A binder for the winged helix-turn-helix domain-containing protein from Brachyspira faces a mixed chemical problem. The site sets positively charged lysines and arginines among aromatic rings, so a partner must balance charge pairing against the burial of nonpolar surface.

Target sequence: MALLKYRDYDKYVLKFFYEINKPAHRKDTYKKLKEYTNTTEEDFNLITKNGYNKFNSRIHWSLVVLKKAQLIENIDKGIYQITDFGKKFYEENPNFDFKTLKEKTPYLENSKNNSDDDDIEEIEDENRNEIEKSIEEYYESVEKDILDRLQYMGDTMSIRALNLKIYV

Starting binder, the initial lead: DEIEEMREELEDDIDILVEDAKDVVDLDEEQARNLYRALIRILDKGIKENSEEEVMDELMDKYFQVLDDLQ

Folding the sequences together gives this model.
């Protein structure tokens, strides 16, 4: 059987943390997830062109998704556990898909989105706007200085031309 | 179109990957920005020619490469 797609592993990863009900290192998930998904030894060992394990990549993407959804949490580097919310979610939706995850968890609220409605997006946009304002103010200052210099040169040349005409 | 929707979805996921990297290894803000830029470049290069699954494989390859480099 071929590897499942990215995001299709989410329910199996949450099942793992639900059943173990204690902290586990991310690397401890792989064998059990192979069992849950009936993944052949051949598929379990598939690698990318760059030598990284395809199965492990899909599991880790799911860890990240589940963490963003607040269904699991880090308690140390690379060590995760199920949250109380994650337990309730799994019990109510044991066969959830990505659509259900997006609808019933704060995943979308915790994501960067196009409407700029989270605090992180607003802060970045505000910082970018401040930088753009500073650049615009600098260029406006330079433009004004150039214009003032050109007007001064025009006035000075008129005075010198008049003076030459008088002496001549 | 469907490519632009996929790009927006994966860009959001890239932000999550970068934030998770800070929880897996000691990643400072400059390293996080460099990882983000590298992942976005991979996304933009790959999305026109490759399937979503292939792009995600390349994103995860880069993610794990950075984690391995920092140990």

All structures and binding outcomes here come from computation, and none is measured. Every mutation is in the binder.

## Mutant 1

Q: Should glutamate in place of Met56, with methionine in place of Asp57, bind worse than the current lead?

A: Yes, far worse by prediction, with no reliable pose. In helix 3, Met56 lies against target Tyr6 and Trp61, while Asp57 pairs with target Lys54 and Arg58. The mutant probably mismatches both, putting charge by the rings and removing it by the cations.

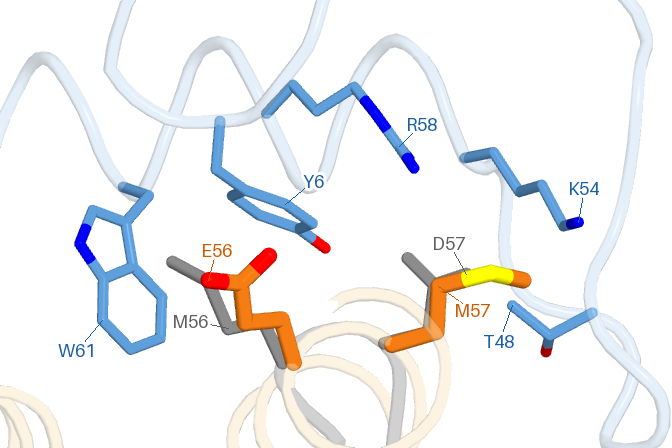
Glu56 and Met57 overlaid on the earlier pose near target Tyr6, Lys54, Arg58 and Trp61, with old side chains gray, new ones orange and target residues blue. In every panel, a dashed line is a polar contact in that particular model; the description keeps to bonds found in a majority of the models.

## Mutant 2

Q: Is glutamine in place of Val24, with methionine in place of Asp57, enhancing, neutral or detrimental?

A: Detrimental, as modelled. In a shifted pose, Gln24 gains hydrogen bonds to target Arg26 and Tyr80. Met57 touches target Tyr6 and Thr48 but loses aspartate's salt bridges and its hydrogen bond to Tyr6, probably the greater cost.

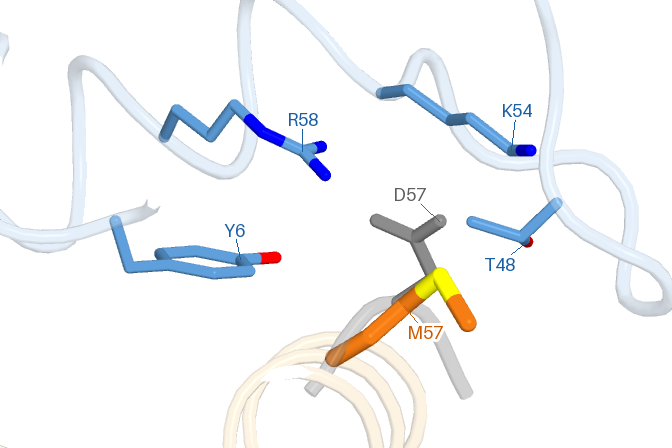
Met57 with target Tyr6, Thr48, Lys54 and Arg58.

## Mutant 3

Q: How would the binder fare with glutamate in place of Asp12 and tyrosine in place of Asp20?

A: Likely far worse, and no pose is convincing. In helix 1, Asp12 only grazes the target, whereas Asp20 hydrogen-bonds to target His60 and Tyr80 and pairs with Lys67. This pair cannot show which mutation is responsible.

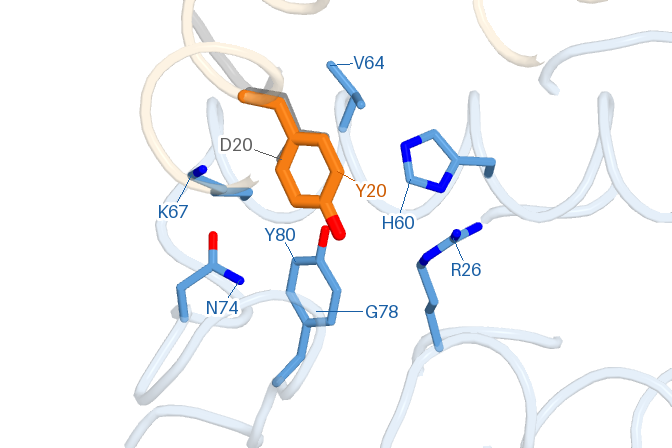
Tyr20 overlaid on the earlier pose near target His60, Val64, Lys67 and Tyr80.

## Mutant 4

Q: Does asparagine in place of Val25, with leucine in place of Asp68, weaken binding?

A: Yes, predicted binding falls sharply, leaving no dependable pose. Val25 bonds to target Lys77 through backbone, and Asp68 just brushes target Tyr52. Such slight contacts do not explain the loss.

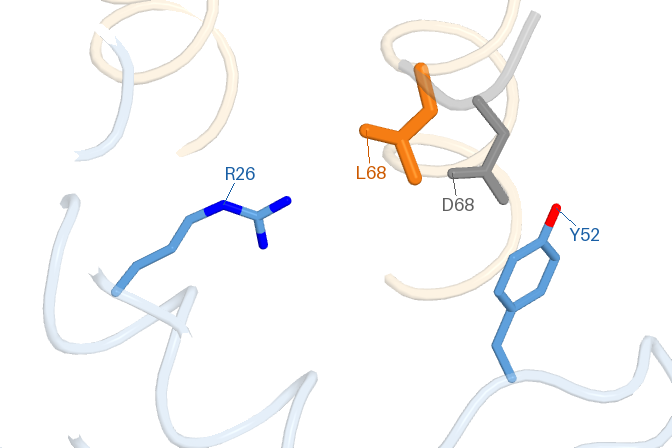
Leu68 overlaid on the earlier pose near target Arg26 and Tyr52.

## Mutant 5

Q: Would arginine in place of Glu8, with tyrosine in place of Glu52, change binding?

A: Yes, it is predicted to strengthen, and this mutant becomes the current lead. Position 8 has no steady contact either way. Binder position 52 trades a salt bridge with target Arg7 for packing against it, plausibly because rings suit arginine's flat cation. The pose also shifts, letting Ile16 reach target Trp61 and Asp68 hydrogen-bond to target Tyr52, so credit is uncertain.

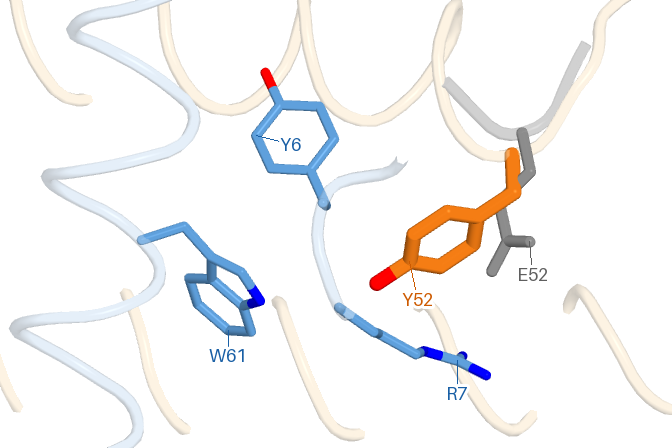
Binder Tyr52 with target Tyr6, Arg7 and Trp61, the old binder overlaid on the new pose.

## Mutant 6

Q: Should arginine in place of both Glu9 and Leu17 bind worse than the current lead?

A: Yes, the model ranks it far lower and cannot place it reliably. Glu9 pairs with target Arg7, and Leu17 rests on target Trp61. The new cations probably bring repulsion and spoil a nonpolar contact.

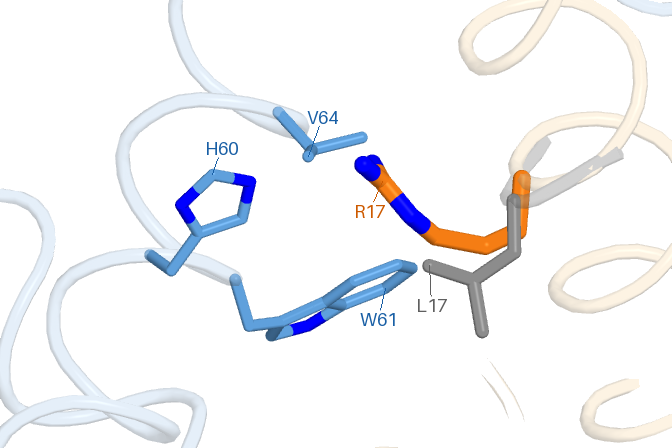
Arg17 overlaid on the earlier pose near target His60, Trp61 and Val64.

## Mutant 7

Q: How should glutamine in place of Arg41, with valine in place of Tyr63, be classified?

A: As detrimental to predicted affinity, with a different pose. Position 41, in helix 2, makes no steady contact. Tyr63 both packs against and hydrogen-bonds to target His60, which valine hardly reaches, probably being too short.

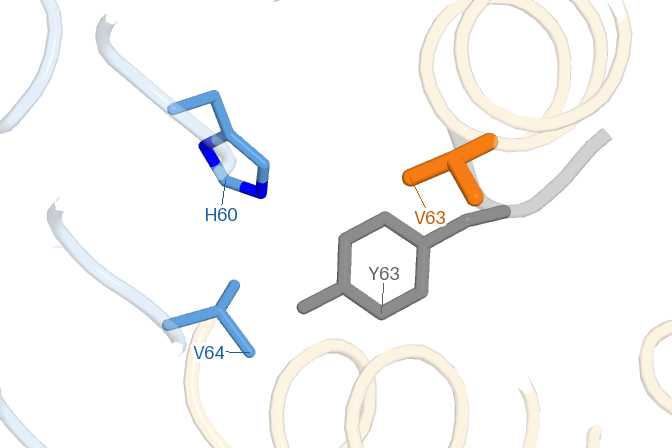
Val63 with target His60 and Val64.

## Mutant 8

Q: Were the binder to carry tyrosine in place of Asp61 and isoleucine in place of Val66, how would it fare?

A: Likely far worse. Tyr61 still touches target Asn50 and Tyr52 but loses aspartate's hydrogen bonds to target Thr48 and Asn50, while Ile66 merely skims the target. As the pose shifts, binder Tyr63 and Gln65 lose hydrogen bonds too. This loop seems to prefer a small polar partner.

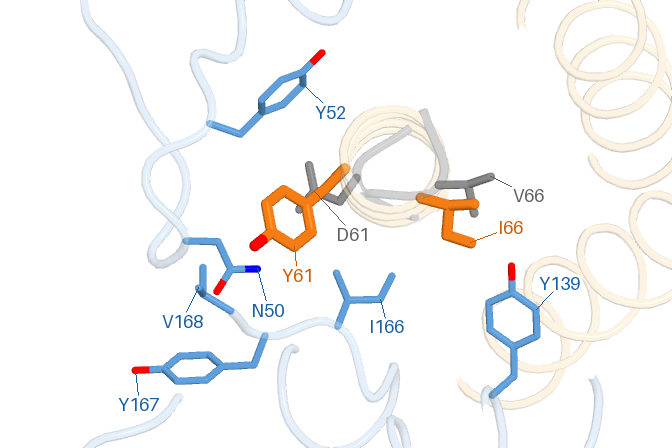
Tyr61 and Ile66 with target Asn50, Tyr52 and Tyr139, the old binder overlaid on the new pose.

## Mutant 9

Q: Does glutamine in place of Met56, with glutamate in place of Asp68, weaken binding?

A: Yes, greatly, in the prediction, and the pose differs. Gln56 still meets target Tyr6 and Trp61, but an amide probably suits those rings poorly, as glutamate may in mutant 1. Glu68 touches target Tyr52 without aspartate's hydrogen bond, which could also matter.

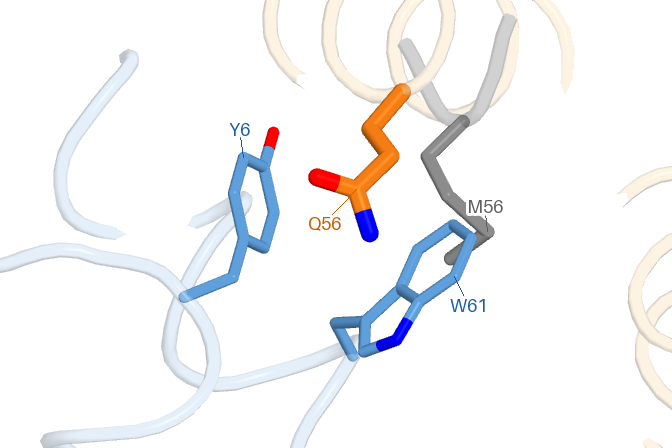
Gln56 with target Tyr6 and Trp61.

## Mutant 10

Q: Would aspartate in place of both Ala38 and Glu53 make any difference?

A: Yes, stronger binding is expected, making this the current lead. Position 38 stays off the interface. Asp53 keeps contact with target Lys5 and Tyr6 and adds a hydrogen bond to Tyr6's backbone, perhaps because the shorter acid fits better. The shifted pose costs Asp20 its salt bridge with target Lys67.

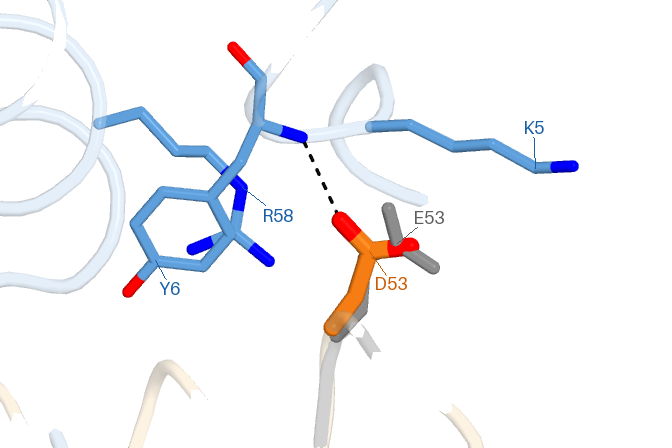
Asp53 with target Lys5, Tyr6 and Arg58, the old binder overlaid on the new pose.

## Mutant 11

Q: Should tyrosine in place of Asp20, with asparagine in place of Asp26, bind worse than the current lead?

A: No, it should bind better, and it takes over as lead. Loop position 26 has no steady contact. Asp20 by now touches only target Val64, while Tyr20 adds packing against target Lys67 and a hydrogen bond to target Tyr80 as the pose shifts. Mutant 3's opposite result may reflect its other mutation, or the bonds Asp20 still had to lose there.

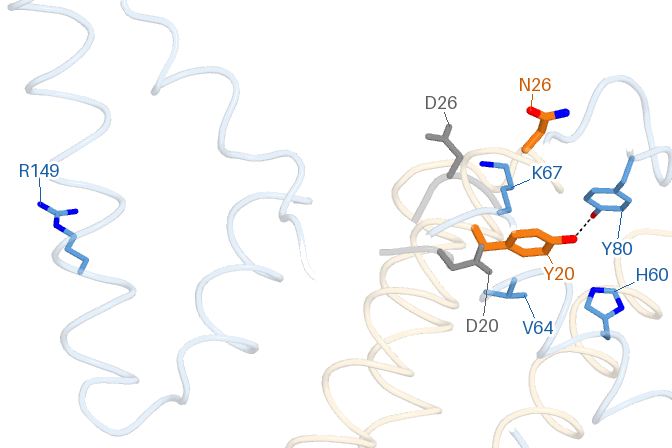
Tyr20 and Asn26 with target His60, Val64, Lys67 and Tyr80.

## Mutant 12

Q: Is serine in place of Asp1, with histidine in place of Phe64, enhancing, neutral or detrimental?

A: Strongly detrimental by prediction, with no trustworthy pose. Asp1 has no steady contact, but Phe64 nestles against target Tyr52, Ser57 and His60. A smaller, more polar ring probably fills that space poorly.

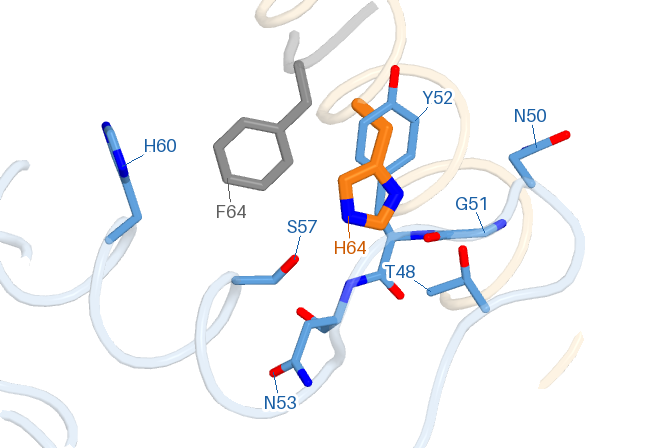
His64 overlaid on the earlier pose near target Tyr52, Ser57 and His60.

## Mutant 13

Q: How would glutamate in place of Asp15, with phenylalanine in place of Leu35, fare?

A: Likely on par with the current lead, which stays. Position 15 loses its salt bridge with target Arg160, and position 35 makes no steady contact. In the shifted pose Tyr20 gains a hydrogen bond to target His60, possibly compensating.

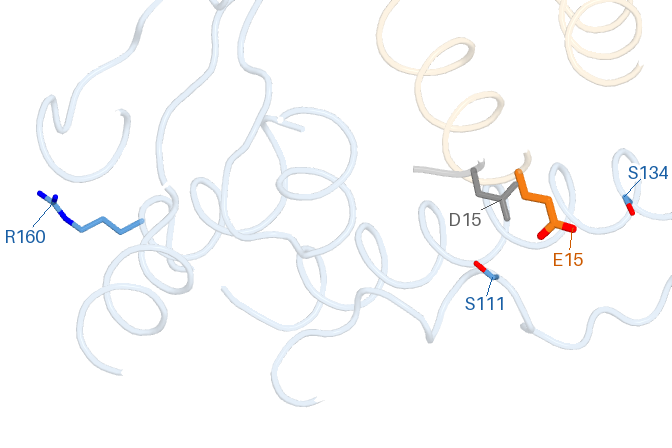
Glu15 with target Ser111, Ser134 and Arg160.

## Mutant 14

Q: Does glutamate in place of Asp13, with serine in place of Val24, weaken binding?

A: Yes, in the model it does. Glu13 keeps the salt bridge to target Arg7 and contact with target Trp61, while position 24 swaps packing against target Lys67 for a hydrogen bond. The pose shifts, but the contacts offer no clear cause.

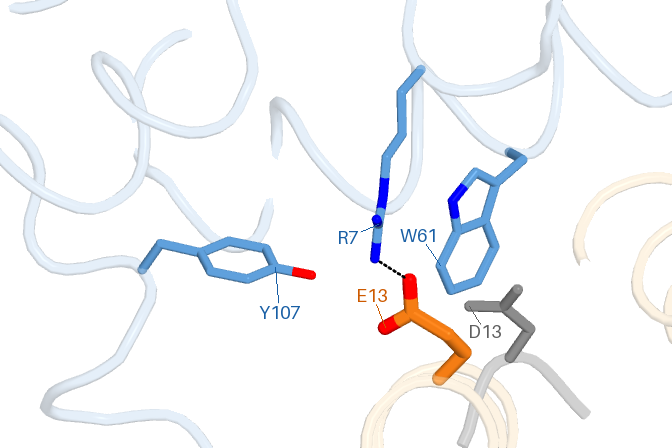
Glu13 with target Arg7, Trp61 and Tyr107.

## Mutant 15

Q: Would serine in place of Asp1, with asparagine in place of Asp13, alter binding?

A: Yes, predicted binding is much weaker, and the pose is unresolved. Neutral asparagine cannot form Asp13's salt bridge with target Arg7, a likely cause. Ser1 also appears in mutant 12, however, so it cannot be cleared.

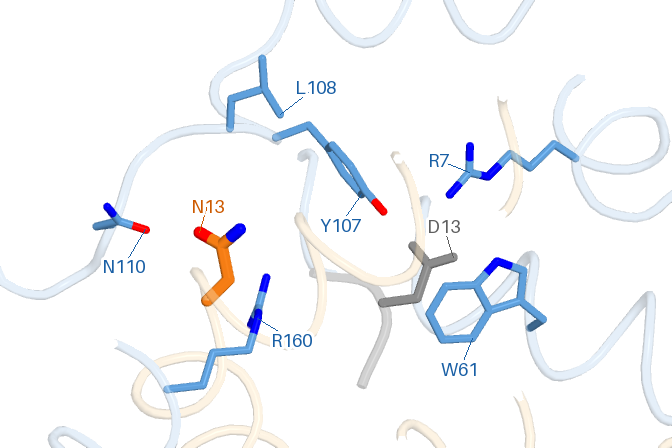
Asn13 overlaid on the earlier pose near target Arg7, Trp61 and Tyr107.

## Mutant 16

Q: Should glutamine in place of Val24, with histidine in place of Phe64, bind worse than the current lead?

A: Yes, it should be far worse, and it finds no credible pose. Val24's contact with target Lys67 is at stake, but a second loss with His64 points toward Phe64's packing by target Tyr52 and His60.

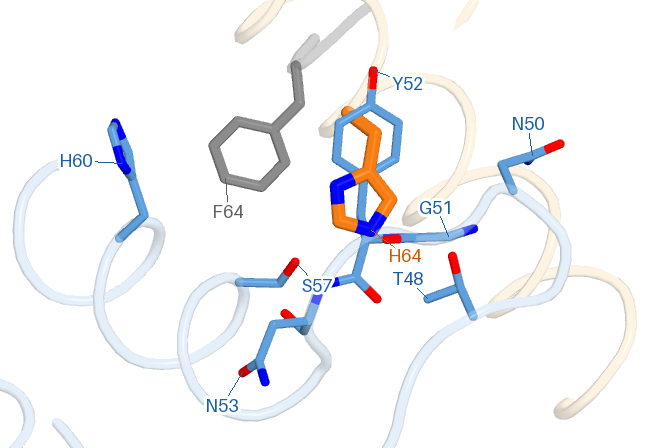
His64 overlaid on the earlier pose near target Asn50, Tyr52, Ser57 and His60.

## Mutant 17

Q: How should leucine in place of Ile16, with proline in place of Phe64, be classified?

A: As severely detrimental in the model, which settles on no pose. Leucine reshapes a side chain touching target Trp61, Lys68 and Tyr107. Proline is the likelier cause, since it removes the ring and tends to break helices.

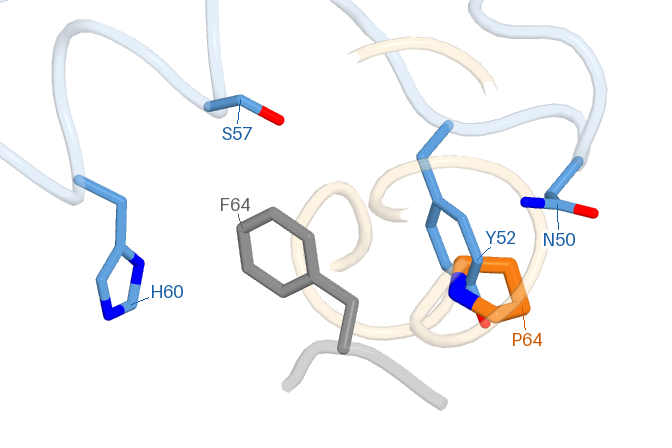
Pro64 overlaid on the earlier pose near target Tyr52, Ser57 and His60.

## Mutant 18

Q: How would the binder fare with glutamine in place of Val24 and asparagine in place of Gly46?

A: Likely about the same, so the current lead stays. With a shift in pose, Gln24 trades contact with target Lys67 for hydrogen bonds to target Asn74 and the Gly78 backbone. Position 46 has no steady contact. Gln24 thus looks tolerable, casting further suspicion on Met57 in mutant 2 and His64 in mutant 16.

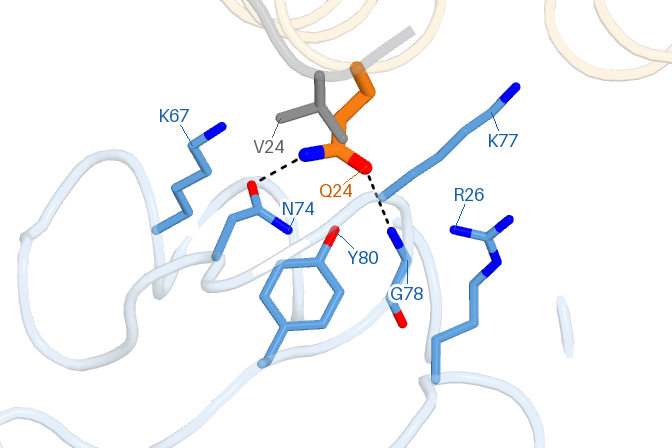
Gln24 with target Lys67, Asn74 and Gly78.

## What this target wants

The best design is mutant 11, which carries Arg8, Tyr20, Asn26, Asp38, Tyr52 and Asp53. It is predicted to bind far better than the start, with a confidently modelled interface.

Final binder: DEIEEMRRELEDDIDILVEYAKDVVNLDEEQARNLYRDLIRILDKGIKENSYDEVMDELMDKYFQVLDDLQ

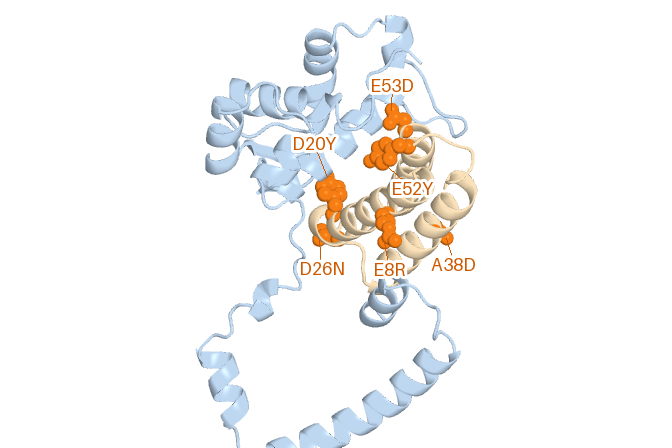
The final complex, with the target pale blue, the binder pale orange and side chains that differ from the start as orange spheres.

Binder helices 1 and 3 carry the interface, though paired mutations leave each position's share an inference. The predictions favor nonpolar Ile16, Leu17, Met56 and Met60 around target Trp61, with Phe64 and Tyr63 against target His60. They favor acids at binder positions 9 and 13 for target Arg7, aspartates at 53 and 57 for target Arg58, and Asp61 for the target's Thr48 and Asn50. Tyrosines at binder positions 52 and, in this background, 20 suit target Arg7 and Lys67 respectively.

The predictions argue against polar residues at binder position 56, histidine or proline at 64, a small side chain at 63, cations at 9 and 17, and loss of the acid at 13, 57 or 61.